The target is a DUF5666 domain-containing protein from an unclassified Hyphomicrobium: MRQLLQRSARLAILIAGNATASTAHHTYVKKYDSAKKLTLSGTVENVRFSNPHIFFTLETAKGSWTIETESIAVAKAKGLTTTHLKSGAKATVTGWPARGGGAELGLATISFPGGPSVSMRGTAR

The starting binder is a nanobody: QVQLQESGGGLVQAGGSLRLSCAVSGIIAKNFARYWYRQAPGKQRELVAIITYNDIEAYADSAKGRFTISRDNTKNTVYLQMDNLKPEDTAVYYCNAGRGDDDYWGQGTQVTVSS

The predicted pose of the binder on its target:
Amino acid sequence: MRQLLQRSARLAILIAGNATASTAHHTYVKKYDSAKKLTLSGTVENVRFSNPHIFFTLETAKGSWTIETESIAVAKAKGLTTTHLKSGAKATVTGWPARGGGAELGLATISFPGGPSVSMRGTAR
Amino acid sequence: QVQLQESGGGLVQAGGSLRLSCAVSGIIAKNFARYWYRQAPGKQRELVAIITYNDIEAYADSAKGRFTISRDNTKNTVYLQMDNLKPEDTAVYYCNAGRGDDDYWGQGTQVTVSS
């Protein structure tokens, strides 16, 4: 039986006539494991606020995690800006670990103590 | 075929220690992340600890400072050292190994901490 994880609802509606969206969907699902959601807390460092996706490092007590977010336009639309996402900021993130088994996380949510909470993605798709 | 088997669970008094082991039958590549999860009665399964393929560790807040994940690649075994155990740690503990579409779960081992 084929496993159609996050895309099982049949992409015909979501990606009708859109081969580019289908390709991007497969690349992201291939990189991050939607079945495994983690919560990490630490200090934001090494922010790369740039396209095609914004990245930063979350320094935790046990090591550094590379956090992948979205394009600048998407992130800003969802409320993630350099006002909050800056070196030295404390943050709690949730997201999906990379399927490659390294310390990489696709961002679902990020919250800043005493500051905003931002939902970047509802699923790893 | 790859199978994971937990061992080392049991009954222990509060304040005690247990060491869980997760042995792998078959071959998995070194680039798998390894996880410990637990599920208490009436609760959802929750992450306890992860060790990445390059030995970066993460822990649930309830486990920090008390639990240690480690890996012995020569034995293809992952461990969870659990110290200063509390009744709230009572659960079935599962190990997991994951990379890409490869996702392997053990059957679980019961840990019971008496007060």

The site combines target strand residues, including Leu38, Thr39, Leu40 and Trp65, with loops carrying Asp33, Lys36, Lys62 and the glycine-rich stretch from Arg99 to Ala103. The nanobody's CDR2 loop lies across Trp65, while CDR3 faces the target's Asp33, Lys36 and Arg99. Numbering runs sequentially along each chain and follows no antibody scheme. Every structure and binding outcome here is predicted rather than measured. Each variant is compared with the parent sequence, the best design up to that point.

## Variant 1: positions 52 and 53

Thr52→Pro/Tyr53→Phe underperforms in silico. In the parent, Thr52 rests against target Trp65, Gly102 and Ala103, and the Tyr53 backbone hydrogen-bonds to target Gly101. The variant cannot be placed reliably. Proline may distort the loop, but the effects of the two changes cannot be separated.

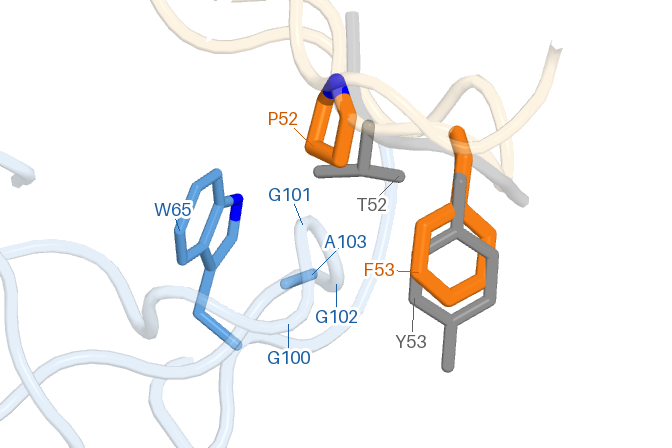
Thr52→Pro/Tyr53→Phe beside target Trp65 and Gly100 to Ala103, with old side chains gray, new ones orange and target residues blue. These views use one predicted model apiece and draw its polar contacts as dashes; some don't hold up in repeat predictions, and the text doesn't count them.

## Variant 2: position 56

Ile56→His scores below the parent sequence. Isoleucine lies against target Gly63, Trp65 and Ala103, whereas histidine yields no dependable complex. A polar ring probably suits this largely nonpolar patch poorly.

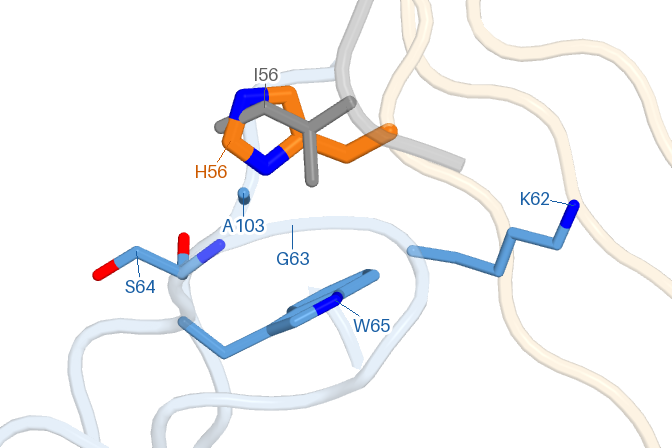
Ile56→His near target Gly63, Trp65 and Ala103.

## Variant 3: position 56

With Ile56→Val, predicted affinity increases. Valine keeps the contacts with target Gly63, Trp65 and Ala103, and neighboring Glu57 gains a backbone hydrogen bond to target Lys62. The smaller side chain may let the main chains approach more closely. Val56 is carried forward.

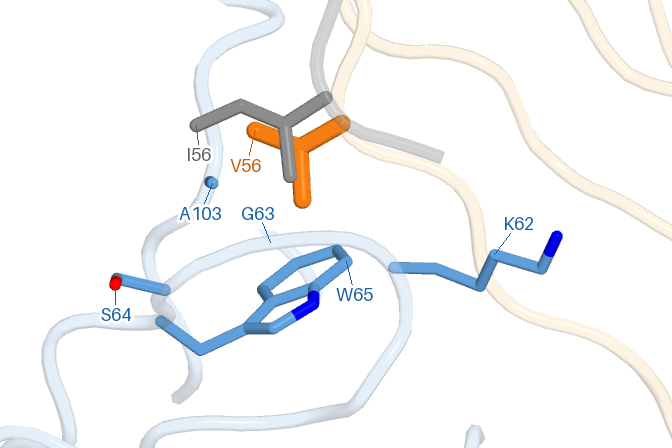
Ile56→Val with target Lys62, Gly63, Trp65 and Ala103.

## Variant 4: position 58

Ala58→Asn is predicted to strengthen binding. Alanine touches target Trp65; asparagine instead meets Leu40 and hydrogen-bonds to the Thr39 backbone. That bond appears to outweigh a lost contact between binder Tyr59 and target Lys62. Asn58 joins the parent sequence.

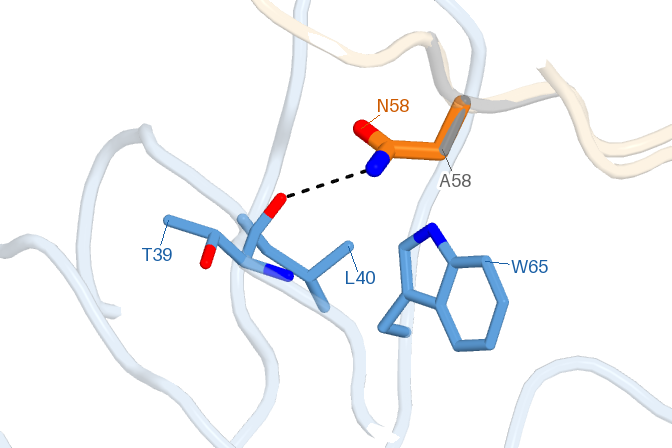
Ala58→Asn near target Thr39, Leu40 and Trp65, with the old binder overlaid on the new pose.

## Variant 5: positions 53 and 98

Tyr53→Lys/Gly98→Arg outperforms the parent in silico. Lys53 preserves the backbone bond to target Gly101 and adds a hydrogen bond to the target's Gly100 backbone. Where glycine only grazes target Arg99, Arg98 leans on it and forms a salt bridge with Asp33, despite the nearby positive charges of target Lys36 and Arg99.

Binder Tyr37 also gains contact with target Lys36, while binder Gly100 loses its bond to target Arg99. Both changes are kept, though neither can be credited alone.

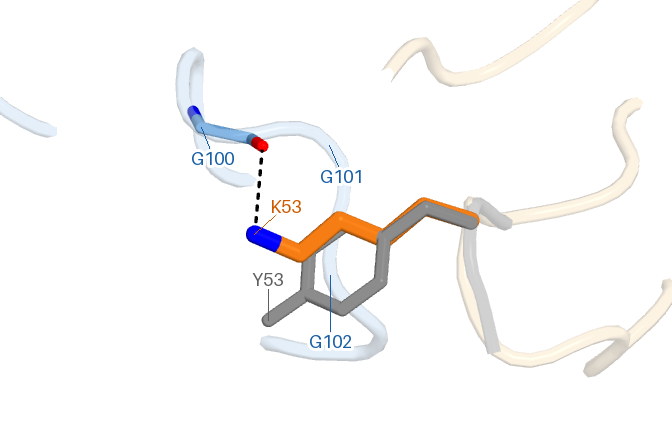
Tyr53→Lys beside target Gly100, Gly101 and Gly102.

## Variant 6: position 98

Arg98→Asp is predicted to weaken binding. The salt bridge switches from target Asp33 to Lys36, contact with target Arg99 disappears, and the new carboxylate sits close to Asp33. Repulsion there may be costly, since binder Asp103 is already nearby.

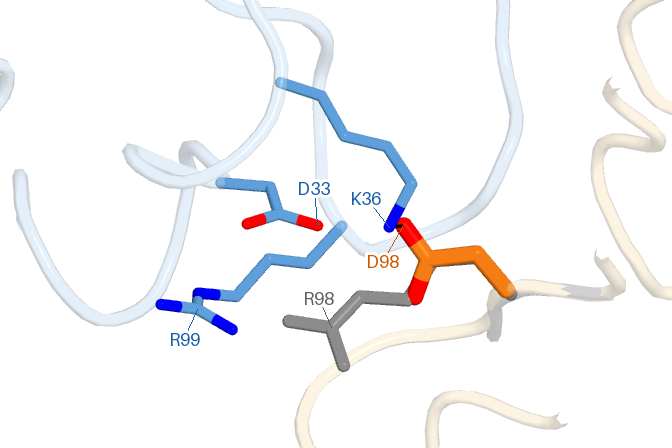
Arg98→Asp among target Asp33, Lys36 and Arg99.

## Variant 7: positions 54 and 98

Asn54→Asp/Arg98→Gln scores above the parent sequence and replaces it. Gln98 hydrogen-bonds to both Asp33 and Lys36 of the target: a neutral amide can donate and accept without repelling either. Position 54 goes from brushing target Gly102 to having no stable contact. Binder Tyr37 leaves target Lys36, and Lys53 gives up its bond to target Gly100. The contacts suggest glutamine as the cause, but it is not tested alone.

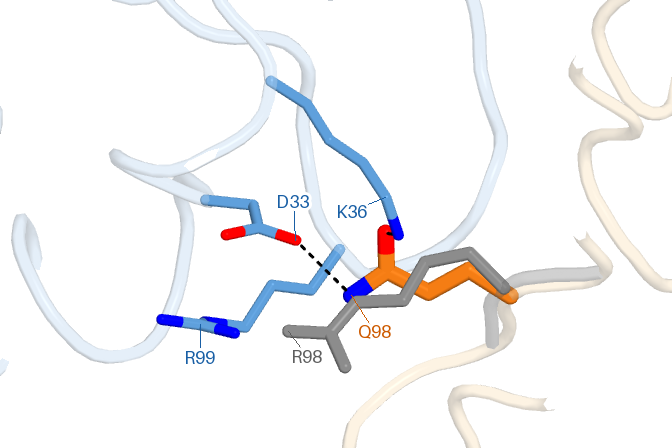
Arg98→Gln among target Asp33, Lys36 and Arg99.

## Variant 8: position 99

Arg99→Lys in the binder leaves predicted affinity about the same. Arginine only skims target Arg99 and Gly100, and lysine skims just Arg99, so little seems to be at stake. The parent sequence stands.

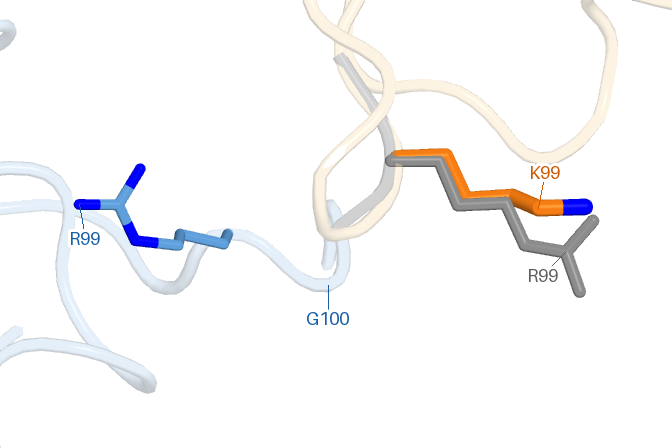
Binder Arg99→Lys opposite target Arg99 and Gly100.

## Variant 9: position 59

Tyr59→Trp makes the nanobody less likely to bind, by the model. Tyrosine scarcely reaches target Thr39 and Lys62, while tryptophan settles against Lys62. The added contact does not explain the decline.

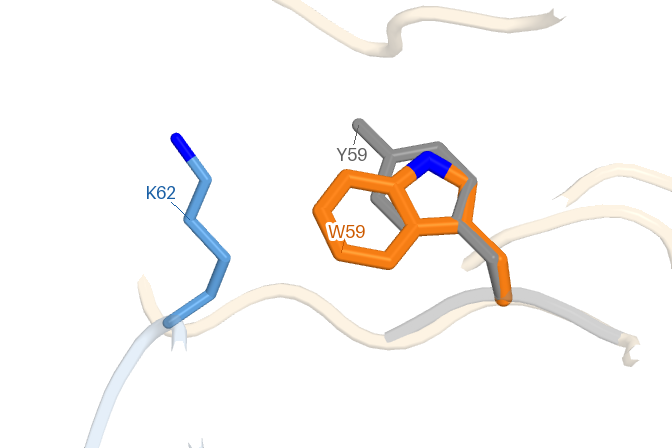
Tyr59→Trp near target Lys62, with the old binder overlaid on the new pose.

## Variant 10: positions 57 and 59

Glu57→Asp/Tyr59→Trp scores far below the parent sequence. The parent's Glu57 lies against target Lys62 and bonds to its backbone, with Tyr59 at the margin. No credible arrangement emerges for the variant. The drop exceeds that for Trp59 alone, suggesting that Asp57 adds to the harm.

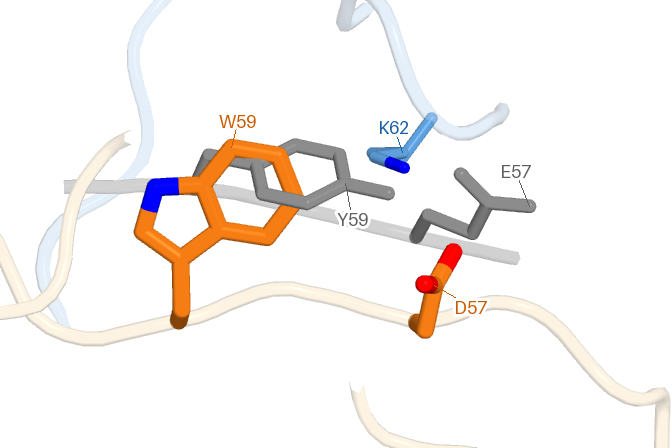
Glu57→Asp/Tyr59→Trp beside target Lys62.

## Variant 11: positions 98 and 100

Predicted affinity decreases with Gln98→Tyr/Gly100→Asp. Tyrosine trades the hydrogen bonds to target Asp33 and Lys36 for bonding and packing with target Arg99. Binder Asp100 loses glycine's backbone bond to that arginine and finds no lasting partner. Either loss could be responsible.

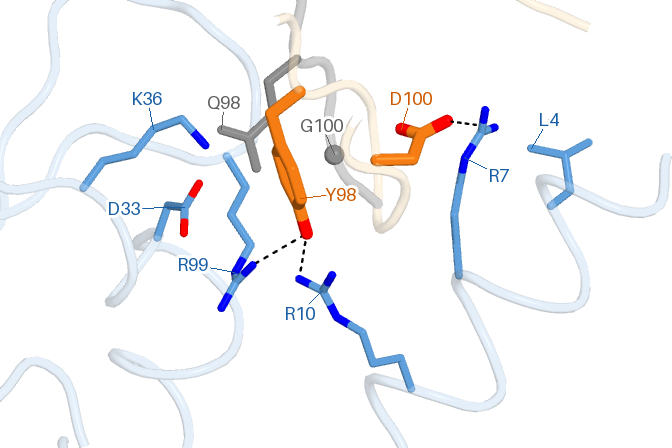
Gln98→Tyr/Gly100→Asp with target Asp33, Lys36 and Arg99, the old binder overlaid on the new pose.

## Variant 12: position 57

Glu57→Asp alone underperforms in silico. Aspartate still touches target Lys62, but the backbone hydrogen bond is gone. Because the charge is unchanged, side-chain length or backbone preference probably matters here.

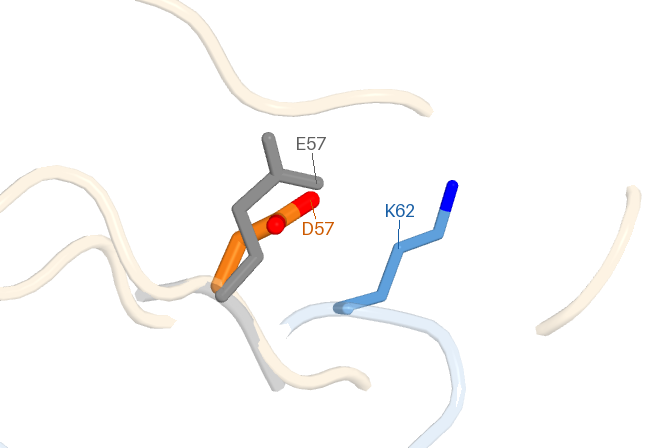
Glu57→Asp near target Lys62, with the old binder overlaid on the new pose.

## Variant 13: position 58

Asn58→Thr is predicted to weaken binding. Threonine keeps contact with target Leu40 and reaches Trp65, but lacks the bond to the Thr39 backbone. Alanine lacks it too, which supports that bond as the source of asparagine's advantage.

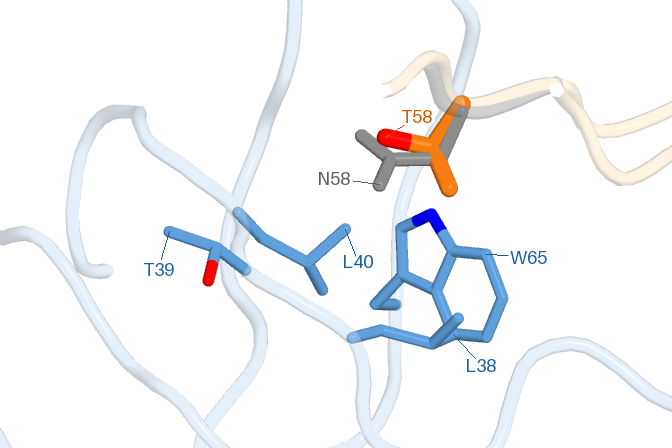
Asn58→Thr beside target Leu38, Thr39, Leu40 and Trp65.

## Variant 14: positions 53 and 100

Lys53→His/Gly100→Arg scores below the parent sequence. The backbone bonds to target Gly101 and Arg99 survive, and histidine adds a hydrogen bond to the target's Gly102 backbone. These contacts leave the result unexplained.

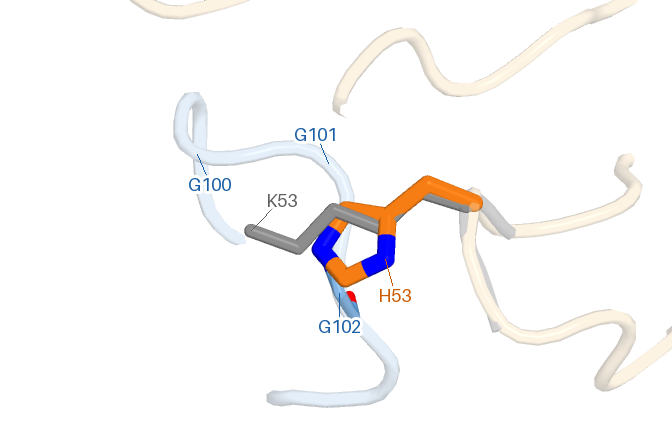
Lys53→His beside target Gly100, Gly101 and Gly102.

## Variant 15: position 56

With Val56→Phe, predicted affinity decreases. Phenylalanine retains target Gly63 and Ala103 but meets Ser64 in place of Trp65. Like histidine, it may be too bulky for the space valine occupies.

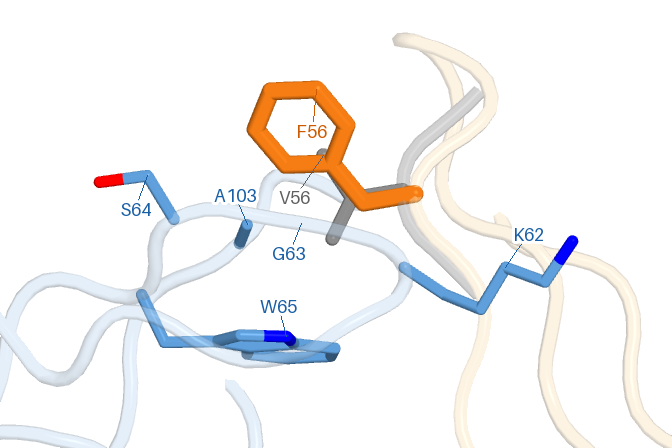
Val56→Phe near target Gly63, Ser64, Trp65 and Ala103.

## Variant 16: positions 52 and 98

Thr52→Gly/Gln98→Phe is far less likely to bind, by the model, and its placement is uncertain. Glycine removes the side chain beside target Trp65, Gly102 and Ala103, while phenylalanine cannot reproduce glutamine's hydrogen bonds to Asp33 and Lys36. Both changes plausibly contribute.

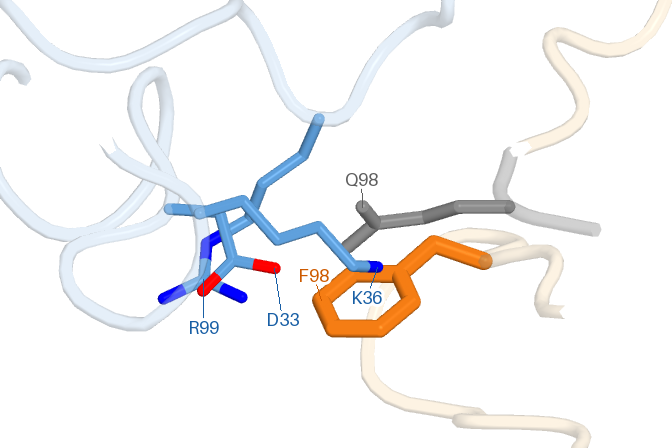
Gln98→Phe near target Asp33, Lys36 and Arg99, with the variant overlaid on the earlier design's pose.

## Variant 17: positions 59 and 98

Tyr59→Val/Gln98→Asn underperforms in silico. Valine loses tyrosine's faint contacts with target Thr39 and Lys62. Asn98 still touches target Lys36 but bonds to neither it nor Asp33. The shorter amide may fall out of reach, although Val59 could share the blame.

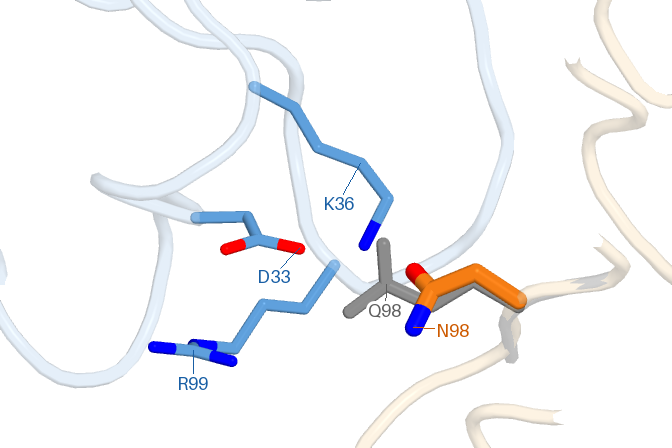
Gln98→Asn among target Asp33, Lys36 and Arg99.

## What the target asks of a binder

The best design is variant 7, which scores far above the start and has a confidently predicted interface. It carries Tyr53→Lys/Asn54→Asp/Ile56→Val/Ala58→Asn/Gly98→Gln.

Its sequence is: QVQLQESGGGLVQAGGSLRLSCAVSGIIAKNFARYWYRQAPGKQRELVAIITKDDVENYADSAKGRFTISRDNTKNTVYLQMDNLKPEDTAVYYCNAQRGDDDYWGQGTQVTVSS

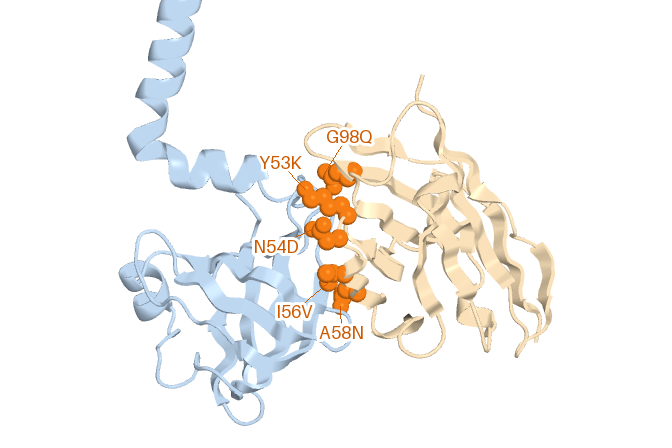
The final complex, with the target pale blue, the binder pale orange and side chains that differ from the start as orange spheres.

The predictions favor a compact CDR2 surface over target Trp65, formed by Ile50, Thr52 and a small aliphatic residue at 56, where valine is the best of those tried. Around it, they favor hydrogen bonds to the target's main chain: from the binder backbone at Lys53, Glu57 and Gly100 to target Gly101, Lys62 and Arg99 respectively, and from the Asn58 side chain to Thr39.

At the target's Asp33 and Lys36, they appear to favor a neutral polar side chain long enough to reach both, as Gln98 does. Binder Tyr35, Asn96 and Asp103 also engage Lys36. The evidence is firmest for Val56, Glu57 and Asn58, because Lys53, Asp54 and Gln98 each enter as part of a pair.

The predictions disfavor rings at 56, aspartate at 57 or 98, threonine at 58 and tryptophan at 59. Paired changes also caution against proline or glycine at 52, aromatic residues at 98 and replacing the binder's Gly100.